# A nanobody against an SCP2 domain-containing protein

## The starting interface

The target is an SCP2 domain-containing protein from Actinomycetota, possibly one domain of a longer chain. Nothing here has been made or assayed; all structures and effects on binding are computed.

Target: MSSATGNAMQTVRLGRMVPDGVSPSIYGLVERGIAREPGLVAVMRGRVVFRFDEDFSPLRIAFRPKSVVVEDGDLRKPDLVIAGRLPDIVHFATVPMLSGRLHGVPDPRAPSGRAALGKLASGRVRMEGDSALARRLLRLLAV

Starting nanobody: DVQLQASGGGSVQAGGSLRLSCVASQNVSSFVLTGWYRQVPGSQRERVALILLDIIHYAGSVEGRFTISRDNAKNSIYLQMNNLKPEDSAVYYCRAYQDDSYWGQGTQVTVSS

Backbone model:
């Protein structure tokens, strides 16, 4: 399913890009997540910002009723902040997840899932704000 | 600590091809991000191609002509450049990110019309 021939309720767009940004890659993960599970993005609302502890540009994702925009840049008063180093943050997209209502949460029965949860516990990765949006986002970005 | 050695640049006529290589001093399988950038004197460095996880992005000006790839067994990152144009002339830098951002020393590509 493509945005050109699919449900007109959600158009996914890559917006502003800067050389030290990674928004095109996050856009690619969003596109793949929508293709895998189209209904998930339809219920996501809010603005997410990723803030990196190193010199990558912040990036933001806006989930609106008819569009999803991924772009480089920071954002005031987001609904969800995800902060940390790039490798630690994207690790969450690569680990096994729980199912059901906790889908998006790393599975502690797997070593890599425990490692991801450890990054939250230690503060290496910080997720602040709308927890339901956070779980859905991690599910959406999963590889 | 990671060291990157770039090679494969040179002079070529428009329409020609070059393959850039970048050899890493450590296992490339642990790199979260790898990419190629280019810079013309007096201009800002431009992102040409990027791999993050398994998502590949190309600059619009090179899409369809350039291909980025990795060979984990050889600890190498490649940029295959086909149908080269004079505007592709630049110093090309490979980049790898693990726990910090590491850059190759650059390799000059010169495309004459």
């Amino acid at each position: 399913m493509s945005s050109a021939t699919g449900n007109a309720m959600q158009t996914v767009r890559l917006g502003r890009m800067v050389p030290d940004g990674v928004s095109p890659s996050i856009y690619g993960l969003v596109e793949r997540g929508i293709a895998r599970e189209p209904g998930l993005v339809a219920v996501m609302r809010g603005r997410v910002v990723f803030r990196f502890d190193e010199d990558f540009s912040p990036l933001r994702i806006a989930f609106r009723p008819k569009s999803v925009v991924v772009e480089d840049g920071d954002l005031r008063k987001p609904d969800l902040v995800i902060a940390g180093r790039l490798p630690d943050i994207v690790h969450f997209a690569t680990v096994p997840m729980l199912s059901g209502r906790l889908h998006g949460v790393p599975d502690p029965r797997a070593p890599s899932g425990r490692a991801a949860l450890g990054k939250l516990a230690s503060g290496r990765v910080r997720m602040e704000g709308d927890s339901a949006l956070a779980r859905r986002l991690l599910r959406l970005l999963a590889v | 600590d990671v060291q990157l050695q770039a090679s494969g640049g040179g002079s070529v006529q428009a329409g020609g091809s070059l393959r850039l290589s970048c050899v890493a001093s450590q296992n490339v399988s642990s790199f979260v991000l790898t990419g190629w950038y280019r810079q013309v004197p007096g201009s800002q460095r431009e992102r040409v191609a990027l791999i993050l996880l398994d998502i590949i992005h190309y600059a619009g000006s090179v899409e369809g002509r350039f291909t980025i790839s990795r060979d984990n067994a050889k600890n190498s990152i490649y940029l295959q450049m086909n149908n080269l144009k004079p505007e592709d002339s630049a110093v090309y830098y490979c980049r790898a990110y693990q726990d910090d951002s590491y850059w190759g020393q650059g390799t000059q590509v010169t495309v004459s019309s």

Numbering is sequential along each chain and follows no antibody scheme.

The binder's CDR2 lies along the helical stretch of the target from Pro24 to Arg32, where binder Asp54 forms a salt bridge with target Arg32. CDR1 and CDR3 cover target Phe56, Leu86 and Pro87, and CDR3 also hydrogen-bonds to target Glu54 and Arg85. Framework Arg47 reaches the target backbone at Val18 and Gly21. Each design makes one binder mutation in the running best and is compared with it.

## CDR3 beside target Arg85 and Pro87

Design 1 is p.Asp99Glu, at a residue whose backbone hydrogen-bonds to target Arg85. The mutation is predicted to impair binding. Glu99 keeps that bond and the negative charge, so the contacts do not explain the loss.

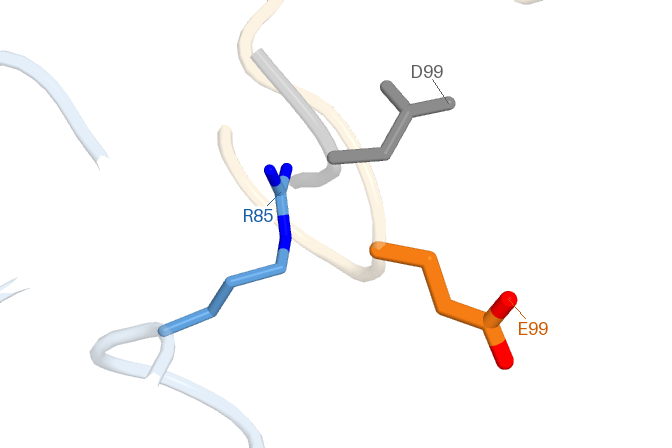
Binder p.Asp99Glu near target Arg85, with the old side chain gray, the new one orange and target residues blue. These views use one predicted model apiece and draw its polar contacts as dashes; the text goes by what most predictions agree on, which may be fewer bonds.

Design 2, p.Gln98Lys, replaces a glutamine that only grazes target Pro87. It is expected to hurt. Lysine makes the same faint contact, and its positive charge may be unwelcome in the neighborhood of target Arg85.

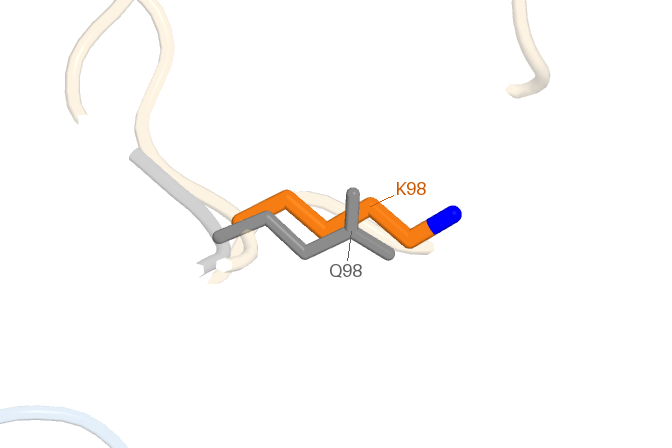
Binder p.Gln98Lys, with no target residue close enough to draw.

In design 3, p.Tyr97Val removes a ring that hydrogen-bonds to target Glu54 and Arg85 and rests against Glu54, Phe56 and Pro87. This is predicted to be helpful, and the design becomes the running best. Valine keeps only the nonpolar contacts with Phe56 and Pro87. Elsewhere, binder Tyr37 meets target Asp20, and binder Gln44 touches Pro19 and hydrogen-bonds to Asp20, while binder Ile55 leaves Ser25. The smaller side chain may let the framework settle closer, repaying the lost hydrogen bonds.

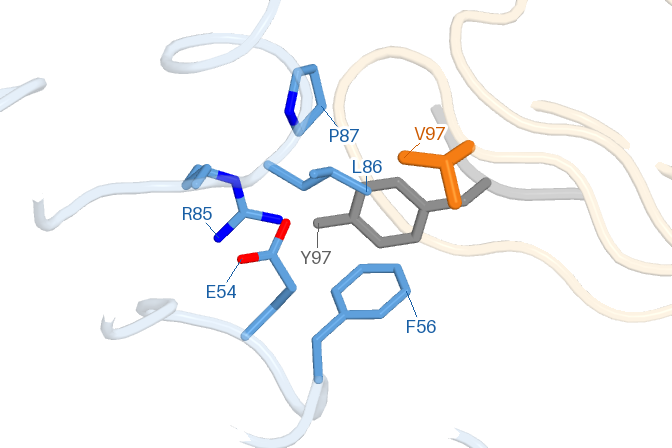
Binder p.Tyr97Val among target Glu54, Phe56, Arg85, Leu86 and Pro87.

Design 4 brings p.Gln98Leu to the glutamine that skims target Pro87. The mutation is predicted to be harmless but no advance, so it is not kept. Leucine also makes little contact, probably too little for its hydrophobicity to count.

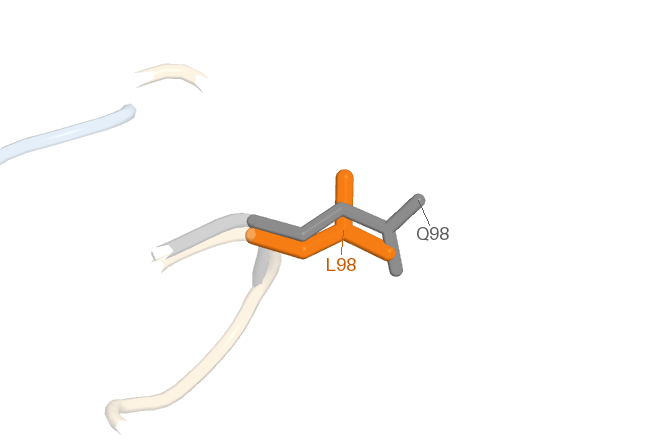
Binder p.Gln98Leu, with no target residue near enough to show.

## The CDR2 helix contact and the CDR3 edge

Design 5 is p.Ile55Leu in CDR2, where isoleucine lies against target Gly28, Leu29 and Arg32. Binding is predicted to be impaired. Leucine touches the same residues, but binder Leu53 loses target Leu29, even as binder Arg47 gains a hydrogen bond to the Pro19 backbone. Moving the side chain's branch point may disturb a close fit against the helix.

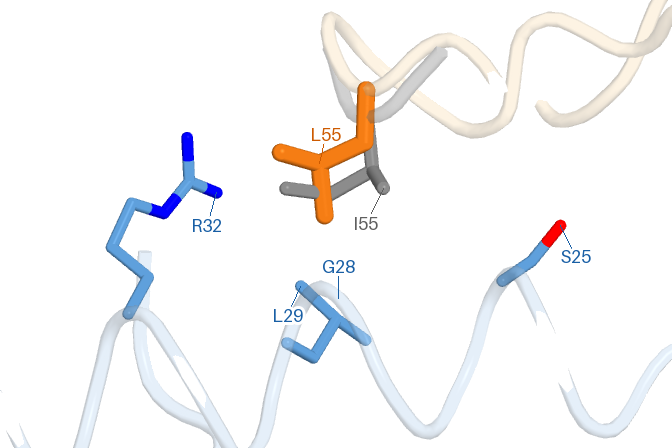
Binder p.Ile55Leu beside target Ser25, Gly28, Leu29 and Arg32.

Design 6 repeats p.Asp99Glu, now with Val97 present and the backbone bond from Asp99 to target Arg85 still in place. This time it is predicted to be neutral, and the running best stands. Glutamate keeps that bond and adds a salt bridge to target Arg124, while binder Ile55 loses Arg32. These changes may cancel, and the contrast with design 1 suggests that the effect depends on the surrounding residues.

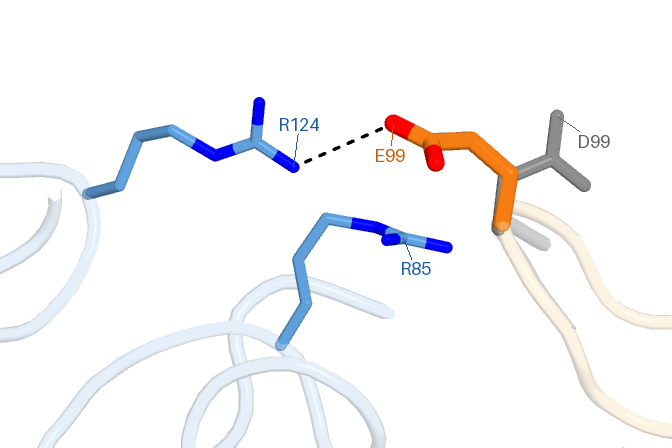
Binder p.Asp99Glu with target Arg85 and Arg124.

Design 7, p.Asp99Asn, takes the charge off the same partner of target Arg85. It is expected neither to help nor to hurt, and is left behind. The backbone bond survives, and binder Arg47 adds one to the backbone of target Pro19. A negative charge appears unnecessary at position 99.

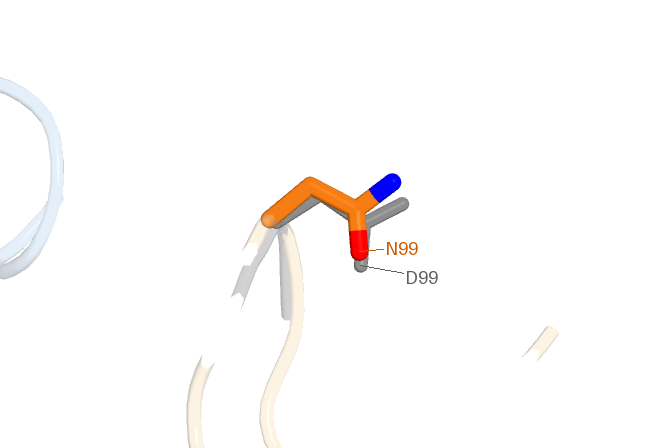
Binder p.Asp99Asn, with no target residue within drawing range.

## CDR2 along target Asp20 to Arg32

Design 8 carries p.Leu50Arg, replacing a leucine in light contact with target Gly21, Val22 and Ser25. The mutation is predicted to be very harmful. Arginine forms a salt bridge with target Asp20 and hydrogen bonds to the Asp20 and Gly21 backbone, and binder Tyr37 and Leu52 gain contacts too. However, binder Gln44 loses Pro19 and Asp20, and binder Glu46 loses Pro19. The long, charged side chain probably displaces the framework from this loop and may be costly to bury.

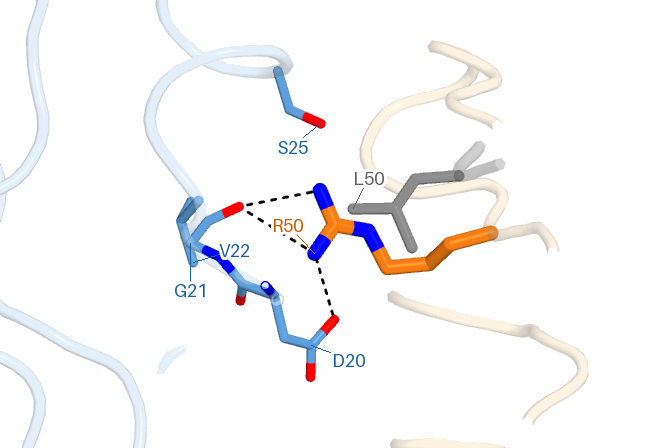
Binder p.Leu50Arg facing target Asp20, Gly21, Val22 and Ser25.

In design 9, p.His57Leu changes a residue resting on target Pro24. It is expected to hurt badly. Leucine keeps Pro24 and, along with binder Leu52, picks up target Val22, but binder Tyr37 and Gln44 lose their hold on the Pro19–Asp20 loop. The new hydrophobic contact may draw the binder into a poorer position.

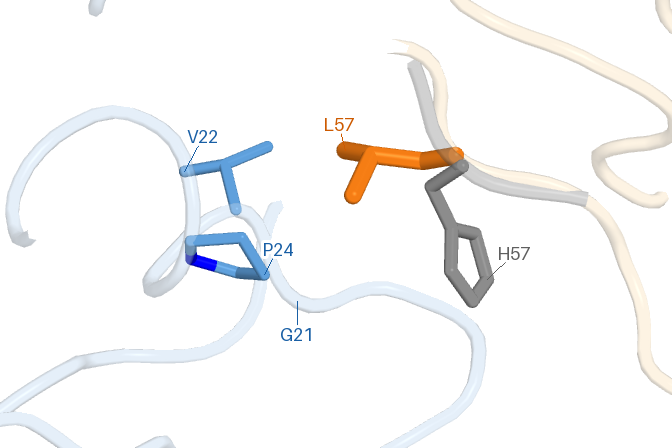
Binder p.His57Leu near target Gly21, Val22 and Pro24, with the old binder laid onto the new pose.

Design 10, p.Ile55Val, shortens the side chain that spans target Gly28, Leu29 and Arg32. The mutation is predicted to impair binding. Valine no longer reaches Arg32, although binder Arg47 again gains a bond to the Pro19 backbone. Together with design 5, this suggests that the site needs both the length and the branching of isoleucine.

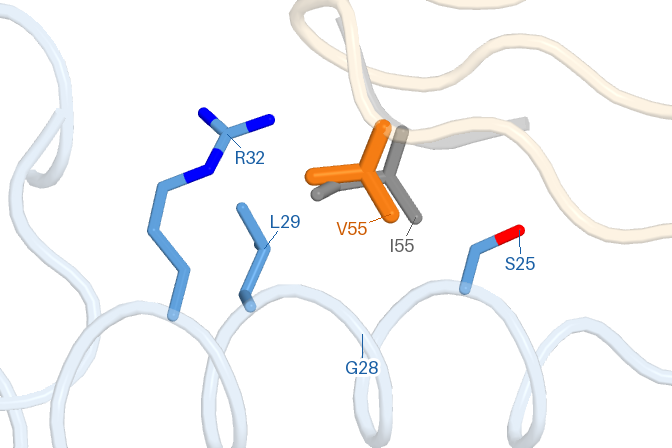
Binder p.Ile55Val beside target Ser25, Gly28, Leu29 and Arg32.

Design 11 revisits the histidine on target Pro24 with p.His57Thr. It is predicted to improve binding and takes over as the running best. Threonine keeps the Pro24 contact, while binder Arg47 loses its bond to the Val18 backbone. No new contact explains the gain. A small polar residue may simply fit better than histidine, without the pull toward target Val22 seen with leucine.

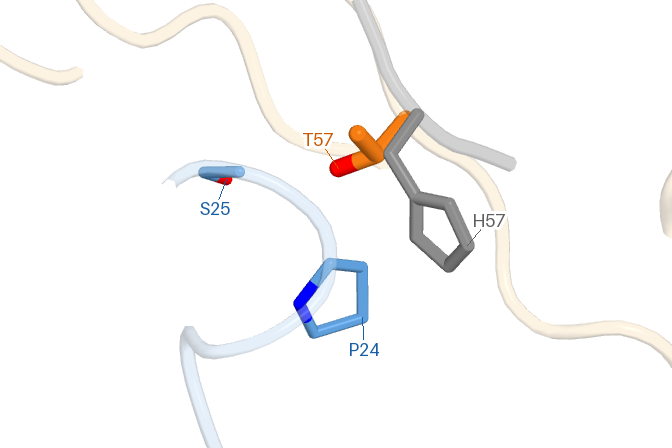
Binder p.His57Thr next to target Pro24 and Ser25.

## The surface around target Phe56, Arg85 and Leu86

Design 12 is p.Arg95Tyr in CDR3, where arginine forms a salt bridge with target Asp55 and leans on Phe56. The predicted effect is neutral, so Arg95 stays. Tyrosine keeps Phe56 without the salt bridge. Binder Val32 and Gln98 gain target His91, and binder Leu52 trades Leu86 for Leu29, while Val32 loses Pro87 and binder Leu33 loses Phe56. The rearrangement seems to give about as much as it takes.

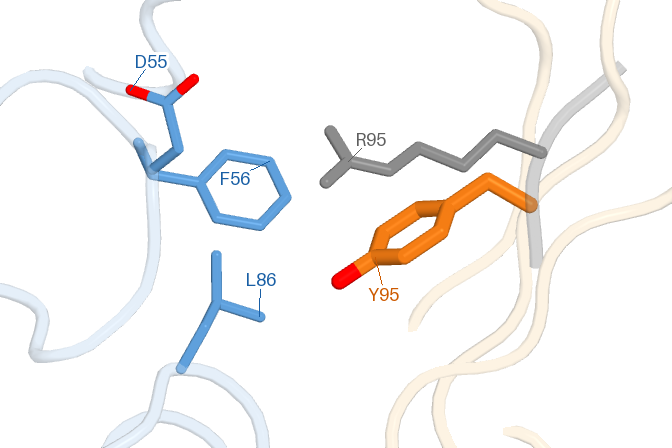
Binder p.Arg95Tyr with target Asp55, Phe56 and Leu86.

Design 13, p.Leu33Glu, puts a charge on the CDR1 residue that touches target Phe56. It is predicted to impair binding severely. Glutamate loses Phe56 and only brushes Leu86. Binder Gln44, Glu46 and Arg47 all lose target Pro19, though binder Leu52 gains Val90 and Leu53 gains a backbone bond to Arg32. The likely cost is a carboxylate stranded on a nonpolar surface.

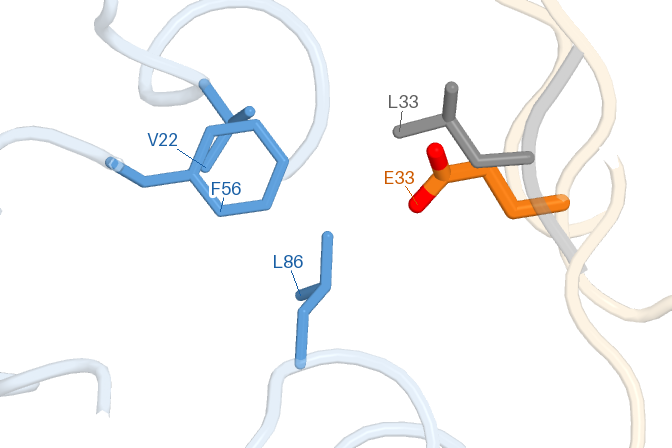
Binder p.Leu33Glu among target Val22, Phe56 and Leu86.

In design 14, p.Leu52Ile reshapes a CDR2 side chain that bridges target Ser25 and Leu86. This is expected to hurt. Isoleucine keeps Ser25 but exchanges Leu86 for Val22, suggesting that leucine's shape is better at spanning the two helical segments.

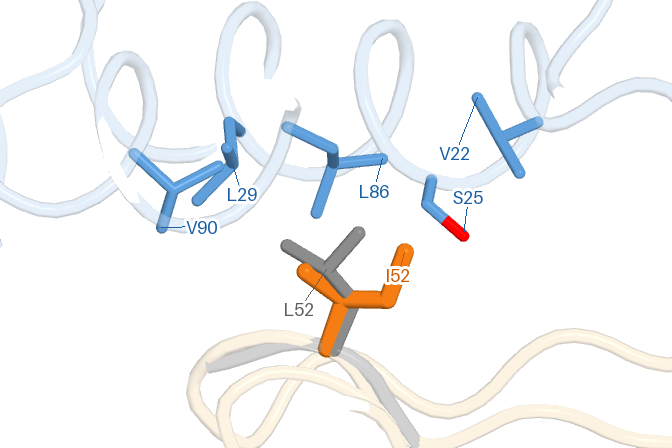
Binder p.Leu52Ile among target Val22, Ser25, Leu29, Leu86 and Val90.

Design 15 is p.Val32Phe in CDR1, where valine sits against target Pro87 and Val90. The mutation is predicted to be harmful. Phenylalanine touches both, but binder Leu52 loses target Leu86. The larger ring may prop the surfaces apart.

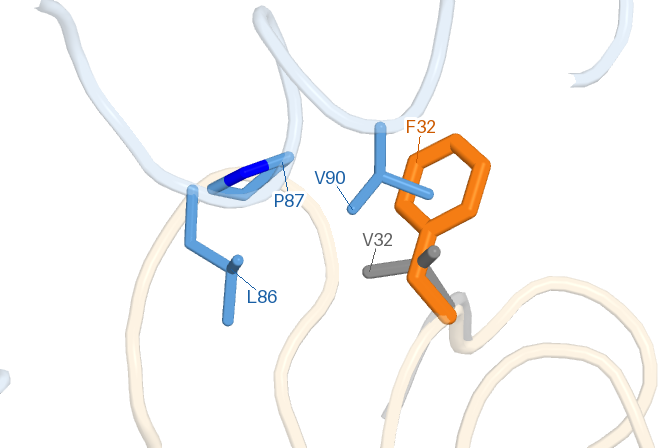
Binder p.Val32Phe against target Leu86, Pro87 and Val90.

Design 16, p.Asp100Asn, neutralizes a CDR3 residue that forms a salt bridge with target Arg85. It is predicted to be harmless, with no gain, and is not adopted. Asparagine makes only a glancing contact with Arg85, and binder Leu53 loses target Val143. The salt bridge probably contributes little, as is common where water competes for the charges.

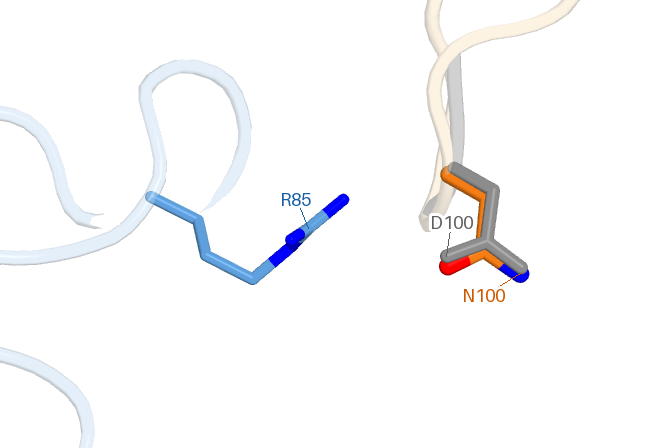
Binder p.Asp100Asn near target Arg85.

## What the target wants

The best design overall is design 11, which carries p.Tyr97Val and p.His57Thr. It is predicted to bind far better than the start, and its interface is modelled with confidence.

Final nanobody: DVQLQASGGGSVQAGGSLRLSCVASQNVSSFVLTGWYRQVPGSQRERVALILLDIITYAGSVEGRFTISRDNAKNSIYLQMNNLKPEDSAVYYCRAVQDDSYWGQGTQVTVSS

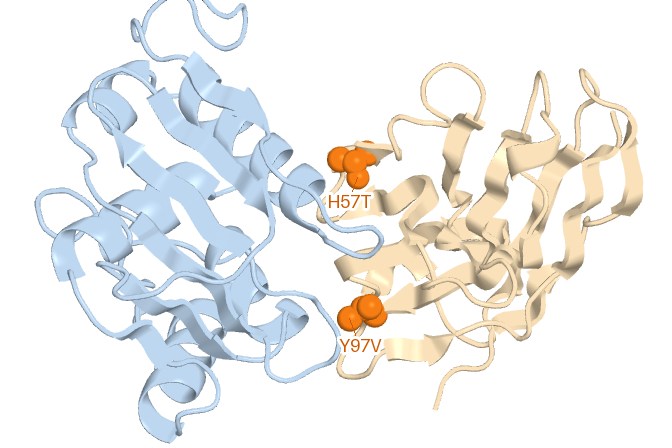
The final complex, with the target pale blue, the binder pale orange and side chains that differ from the start as orange spheres.

The predictions favor a closely fitted aliphatic center. Binder Val32, Leu33 and Val97 cover target Phe56, Pro87 and Val90, while binder Leu52 and Ile55 fit the helical surface formed by Ser25, Gly28, Leu29, Arg32 and Leu86. Binder Leu53, never varied, adds contacts with Leu29, Val90, Thr94 and Val143. Small, polar threonine is preferred at binder position 57, over target Pro24.

Binder framework residues Tyr37, Gln44, Glu46 and Arg47 hold the target's Pro19–Gly21 loop, and all the largest predicted losses come with lost contacts there. The salt bridges from binder Arg95 and Asp100 appear dispensable, and those added at positions 50 and 99 bring no net benefit.

The predictions argue against glutamate at binder position 33, arginine at 50, lysine at 98, leucine at 57 and aromatic bulk at 32 or 97. Even conservative aliphatic swaps are disfavored at 52 and 55, where shape seems to matter more than hydrophobicity alone.